# Changing a nanobody against a PilZ domain protein

The target was a PilZ domain-containing protein from Gammaproteobacteria.

Target sequence: MEHRFGRRHDVQLTTRIHLDQSRPLVAFTRNISRHGLNLPLTHPDLEPHRMVEVTISDPGEEHHWRTRALVIHSSERKGTGLVLAKDLPEDFYRDVTGFGRRLQG

The binder was a nanobody of 113 residues, numbered here sequentially along the chain rather than by an antibody scheme.

Starting sequence: QVQLVESGGGLVQPGRSLRLSCAASGYSISNYAMAWYRQAPGKQRELVASILFNGSTRYADSVKGRFTISRDNGKNTVYLQMNSLKPEDTAVYYCNVILRDYWGQGTQVTVSS

Predicted structure:
């Protein structure tokens, strides 16, 4: 069921990709795992093997997770896949995916 | 404990070939990107080649067409086949787990007449 990169969840989080001397590319994730993201965008500077810095924000924009990431694939059909150098924090990940726990008002 | 051990370096004449190996232990490389870097005396360490877990490869322009990176996940090992060696390839070659700060001790490659 789960592979090394974990199960994917269809969760939309604001993600900023920081490139040299450019404004960040911004998109909502198409899906996430503990170790990676998929974004519905492409860019000439987002080719496989490229290392970039990314900032992932929770839905309320109260918490931001900044880490290096590696581009695994980038195409119009599949978007851009990223693997994170530092996994999403466990509490953050569980909160945004509902995995293992459910937040109650 | 994670350990990366490079081997296969040596002294060779220009135009000859060497194959470097990087054996990993304490850490499975199956789901990670791996790279070879090199550092010549007085210079900064530079990327030579990288390989993603899906087999995709990339090379520095200076070695493209001459060097081939490959991996054998069953042996937890990464290779660098170096053909048509030039004196400019003389360096200590290091294996690295991309996105992690795991480095080997390096293996010396010297290309000289």

The site lay mostly on the target's strands, where hydrophobic M51, L70, I72 and V83 sat alongside polar H49 and R68. Helical R4 and F5 and the loop residue A85 also contributed. All structures and binding effects described here were computed, and none was measured.

## L52->I + F53->N

This pair of CDR2 changes decreased predicted affinity. The binder's L52 had packed against target H49, L70 and I72, and its F53 against F5 and I72. The mutant had no reliable pose, but trading an aromatic ring for a small polar amide plausibly suited this greasy patch poorly.

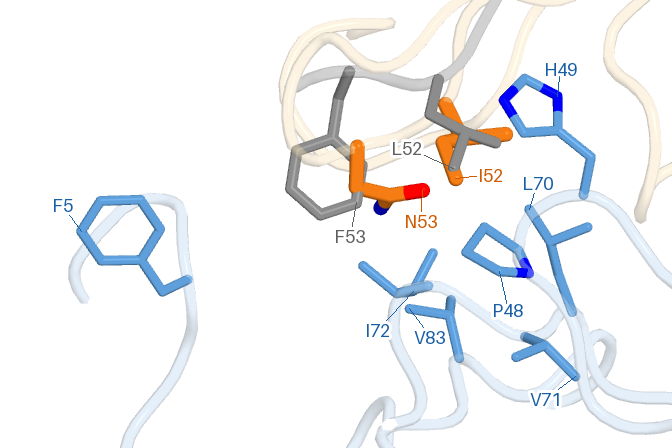
L52->I + F53->N near target F5, H49, L70 and I72, with old side chains gray, new ones orange and target residues blue. Here and below, any dashes link polar atoms that lie close in one sampled model; some don't hold up in repeat predictions, and the text doesn't count them.

## S50->T + R100->P

The modelled interface deteriorated sharply. Binder S50, in CDR2, had hydrogen-bonded to target H49, while R100, in CDR3, had bonded to the backbone of A85 despite lying near the like-charged R4. Proline removed that charge but also restricts the backbone. With no dependable pose, the cause stayed unclear.

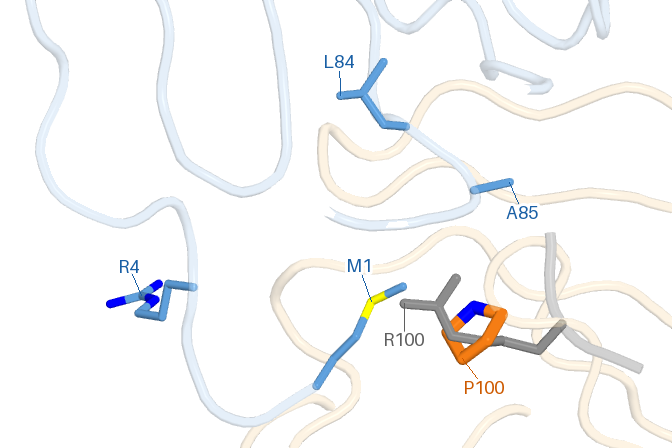
R100->P near target R4, L84 and A85.

## S50->Y + R58->F

This mutant was expected to be a much weaker binder, and its placement was uncertain. In CDR2, R58 had formed a salt bridge with target E47, bonded to the backbone of P48 and rested on H49. Tyrosine may have been too bulky for the spot where binder S50 met H49, though neither change was tested alone.

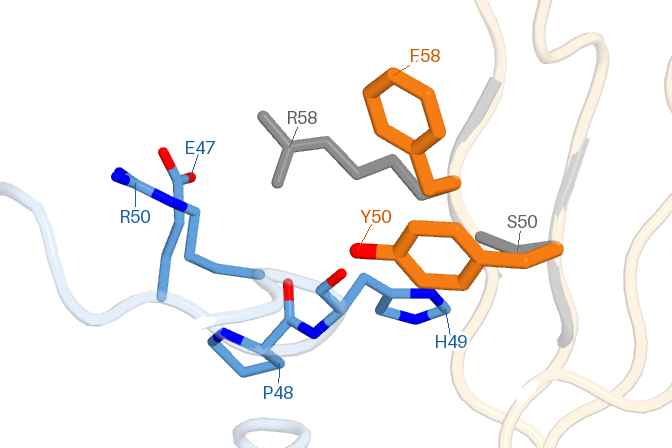
S50->Y + R58->F laid onto the earlier design's pose, near target E47, P48 and H49.

## F53->L + R58->G

Predicted affinity fell steeply, and no convincing complex emerged. Leucine offered less surface than the binder's F53 had presented to target F5 and I72, and glycine left no side chain at 58 to lie against H49. Either loss of packing could have mattered.

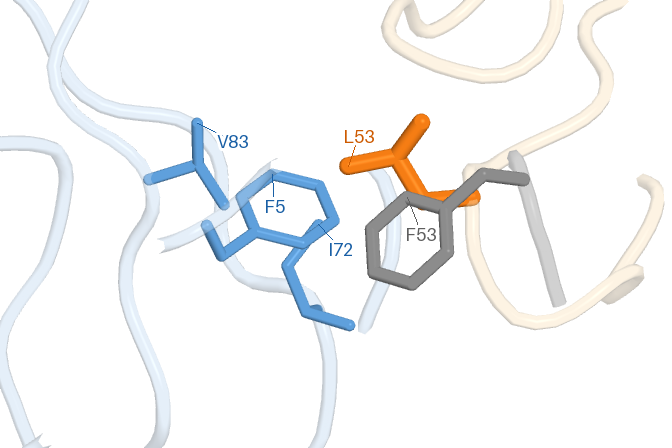
F53->L laid onto the earlier design's pose, near target F5, I72 and V83.

## L99->V + R100->Y

With these CDR3 changes, the nanobody was predicted to bind far more weakly. Its L99 had nestled among target R68, A69, L70, V83 and A85, beside the bond from binder R100 to the A85 backbone. The shorter valine perhaps fitted less well, but the pose was too uncertain to tell.

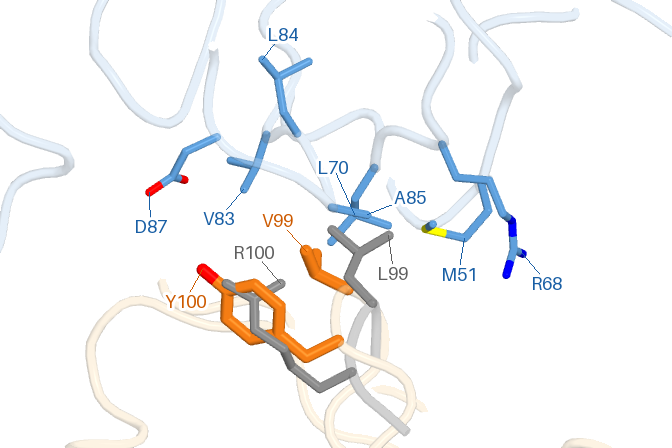
L99->V + R100->Y near target R68, L70, V83 and A85.

## S56->D + L99->F

Together these changes were expected to hurt badly. In CDR2, S56 had hydrogen-bonded to target H49, an interaction that a charged aspartate might not reproduce. Phenylalanine kept binder position 99 hydrophobic but brought a wider, rigid shape. The mutant could not be placed with confidence.

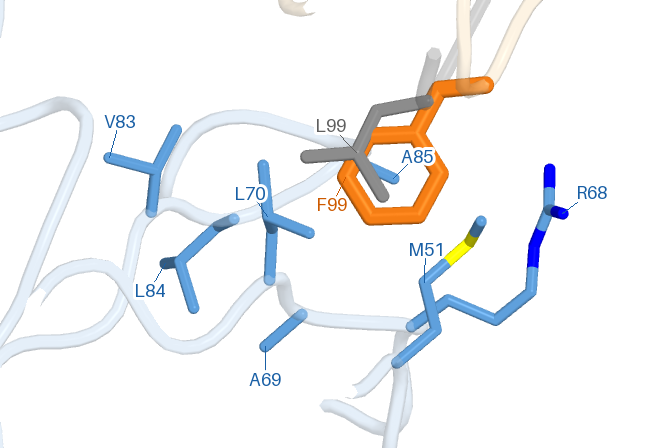
L99->F near target R68, L70, V83 and A85.

## S50->L + L52->F

The result was a large decrease in predicted affinity, with no settled binding mode. Leucine could not make the hydrogen bond from binder S50 to target H49, and a ring at binder position 52 may have crowded H49, L70 and I72.

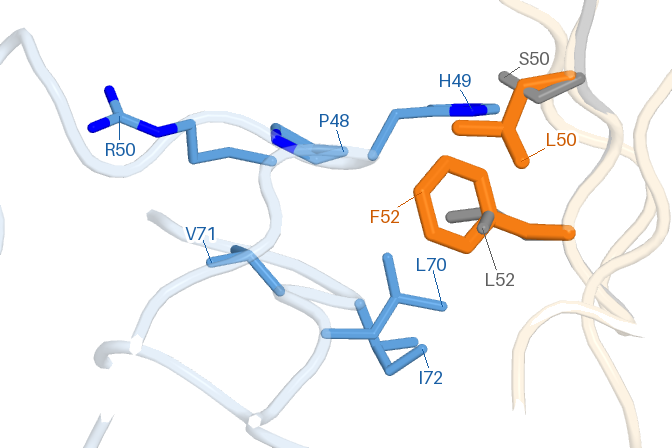
S50->L + L52->F laid onto the earlier design's pose, near target H49, L70 and I72.

## A33->I

This single CDR1 change made the modelled interface much worse. The binder's A33 had only grazed target L70. The mutant gave no trustworthy pose, suggesting that this light contact did not mean there was room for a larger, branched side chain.

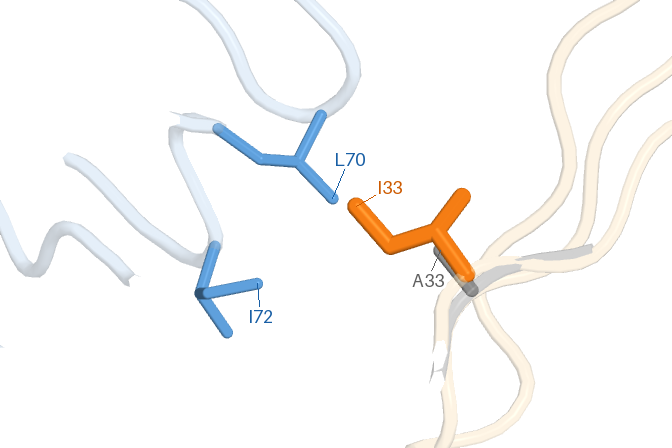
A33->I laid onto the earlier design's pose, near target L70 and I72.

## Y32->L + S56->R

A far weaker binder was predicted. In CDR1, Y32 had packed on and hydrogen-bonded to target R4. The long, charged arginine may have fitted poorly where binder S56 had bonded to H49, but no reliable pose was available to check. The starting design remained the running best.

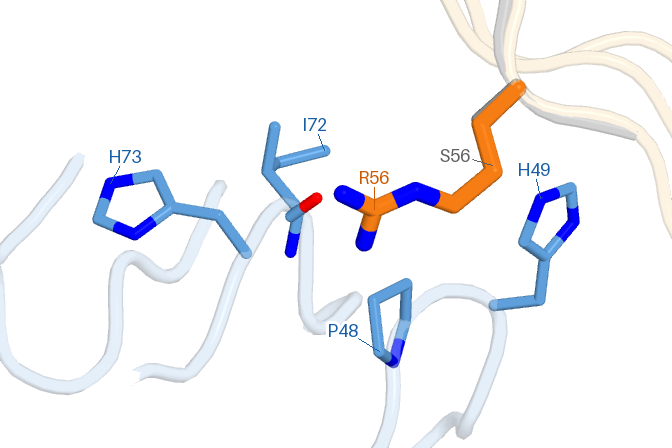
S56->R laid onto the earlier design's pose, near target H49, I72 and H73.

## Y32->D + F53->W

Predicted affinity increased, and this mutant became the running best. Binder D32 made no steady target contact, so the tyrosine's hold on R4 was evidently dispensable here. W53 packed on target L70, I72 and V83, where phenylalanine had touched F5 and I72.

The larger ring plausibly covered the hydrophobic strands better, although the pair could not be separated. Nearby, binder L52 and I98 lost touch with L70, and L99 exchanged V83 for M51.

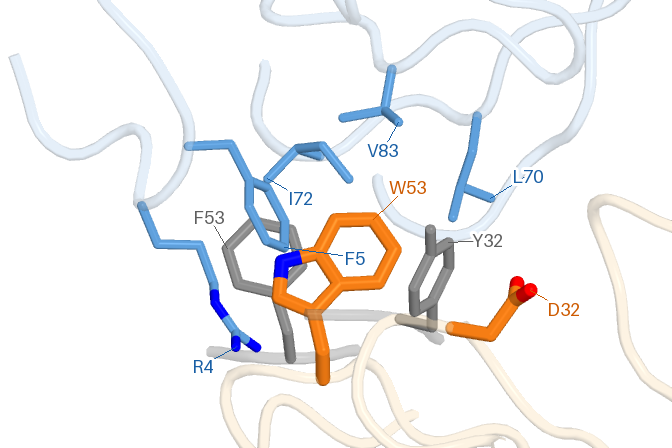
Y32->D + F53->W near target R4, F5, L70, I72 and V83.

## I98->P

The modelled interface improved, so this CDR3 change was carried forward too. Like isoleucine, binder P98 packed on target M51, but it added a backbone hydrogen bond to R68, and neighbouring L99 regained V83. A small shift in the loop may have seated it better against the strands.

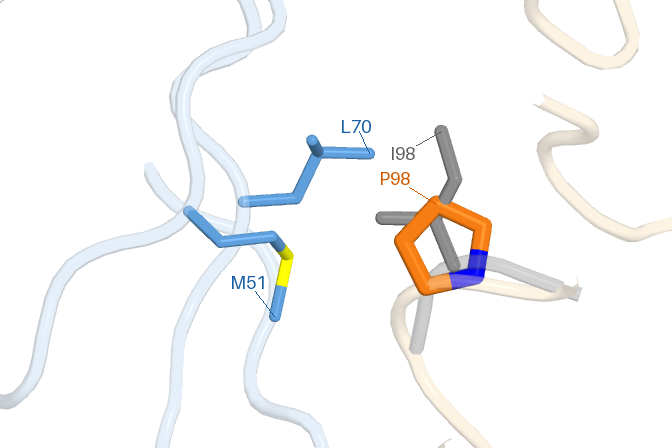
I98->P near target M51 and L70.

## S56->T + L99->I

Compared with the new running best, this mutant was predicted to bind much more weakly. Binder T56 only brushed target H49, losing the serine's hydrogen bond. I99 kept the leucine's backbone bond to R68 and its packing on L70, V83 and A85, but no longer reached M51. Both replacements branch close to the backbone, which may have spoiled the fit.

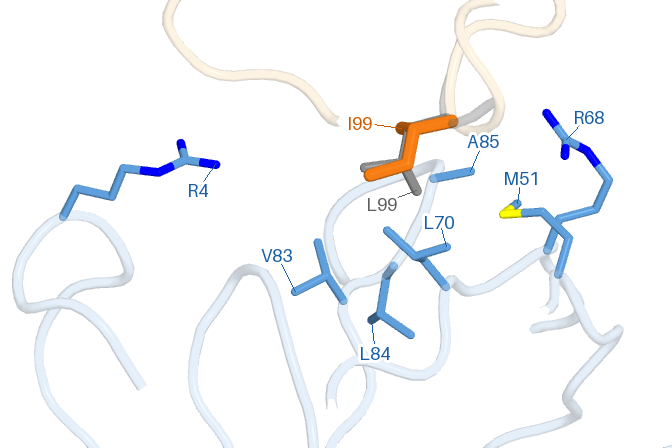
L99->I near target M51, R68, L70, V83 and A85.

## R58->Y + P98->R

This mutant was expected to be a stronger binder and took over as the running best. Binder Y58 packed on target H49, giving up the arginine's links to E47 and P48, so the salt bridge was not essential. Binder R98 kept the proline's M51 packing and backbone bond to R68, and added a hydrogen bond to the H49 backbone. Arginine's long stem and polar tip plausibly served both needs, though Y58 may share the credit.

Elsewhere on the binder, N31 gained packing on target R4, L52 on L70 and D101 on R68, while R100 no longer sat close to R4.

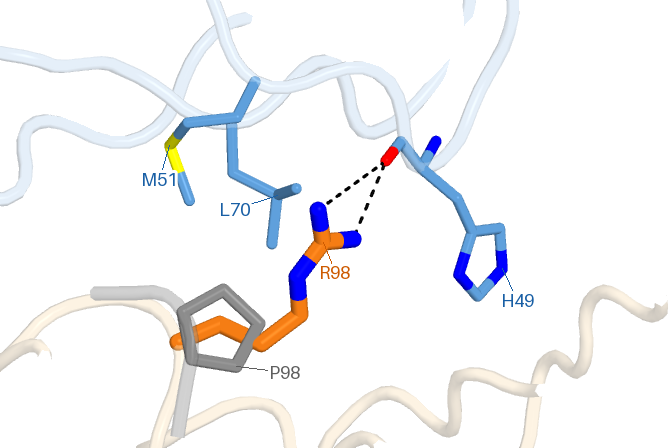
P98->R near target H49, M51 and L70.

## L52->V + L99->Y

Predicted affinity dropped a long way, and the pose became unreliable. Valine had less reach than binder L52 toward target H49, L70 and I72. Tyrosine brought bulk and a hydroxyl to where binder L99 had met L70, V83 and A85. Both sites may have been sensitive to shape.

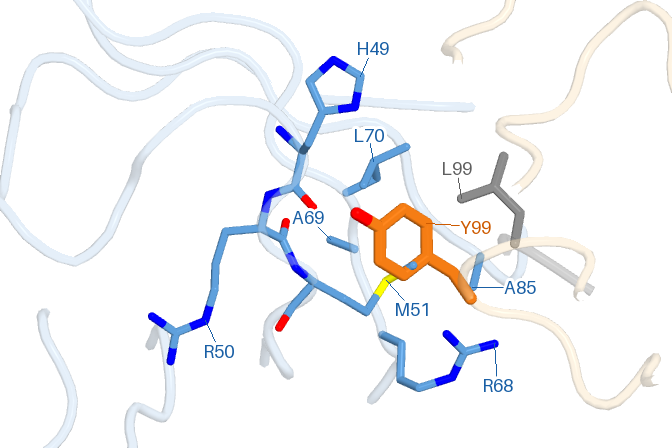
L99->Y laid onto the earlier design's pose, near target R68, L70 and A85.

## S50->E + R98->Y

These changes were expected to hurt severely, and they left no clear binding mode. Glutamate put a longer, charged group where binder S50 had bonded to and packed on target H49. Tyrosine may also have been unable to match the reach of binder R98 past M51 to the H49 backbone.

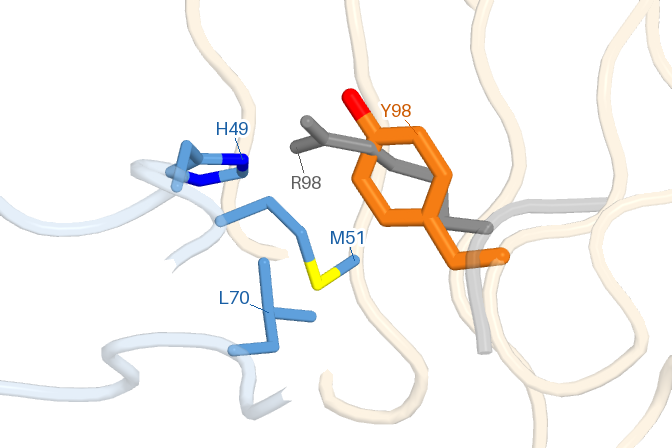
R98->Y laid onto the earlier design's pose, near target H49, M51 and L70.

## S50->F + R98->G

Here the modelled interface deteriorated greatly, with no credible pose. Phenylalanine lacked the hydroxyl that binder S50 had offered target H49, and glycine removed the side chain that had lain on M51. The running best stayed as it was.

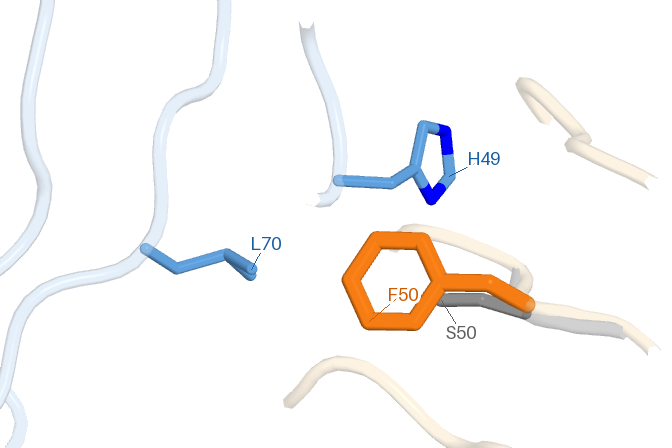
S50->F laid onto the earlier design's pose, near target H49 and L70.

## The final design

The best design overall carried Y32->D + F53->W + R58->Y + I98->R, the last reached by way of proline. It was predicted to bind far more tightly than the start, with a confidently modelled interface.

Final sequence: QVQLVESGGGLVQPGRSLRLSCAASGYSISNDAMAWYRQAPGKQRELVASILWNGSTYYADSVKGRFTISRDNGKNTVYLQMNSLKPEDTAVYYCNVRLRDYWGQGTQVTVSS

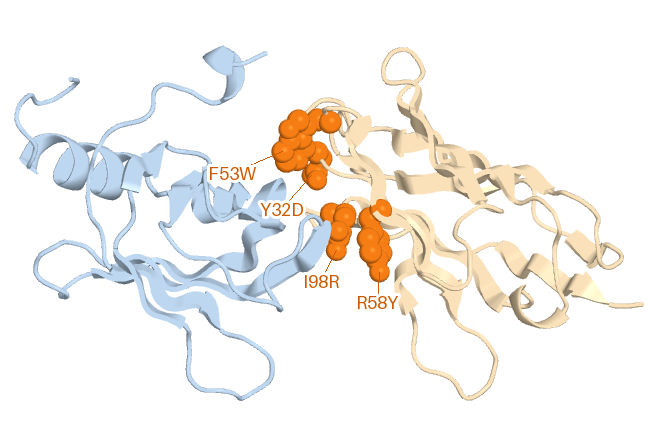
The final complex, with the target pale blue, the binder pale orange and side chains that differ from the start as orange spheres.

## What this target wants from a binder

The predictions favored hydrophobic cover for the target's strands. Binder W53 spanned F5, L70, I72 and V83, flanked by L52 on H49, L70 and I72 and by L99 on L70, V83 and A85. Every mutant that replaced either leucine, or put a smaller residue at 53, fared worse.

Target H49 was best served by small hydrogen-bonding serines at binder positions 50 and 56, with tyrosine at 58 packing against it. In CDR3, the predictions favored arginine at 98, lying on M51 and bonding to the H49 backbone, along with backbone bonds from 98 and 99 to target R68. Binder N31 held target R4, and D101 rested on R68.

The changes to avoid were isoleucine at binder position 33, anything larger than serine at 50 or 56, and even close substitutes for the two leucines. Only the first was tested alone, so the other warnings rest on patterns across paired changes.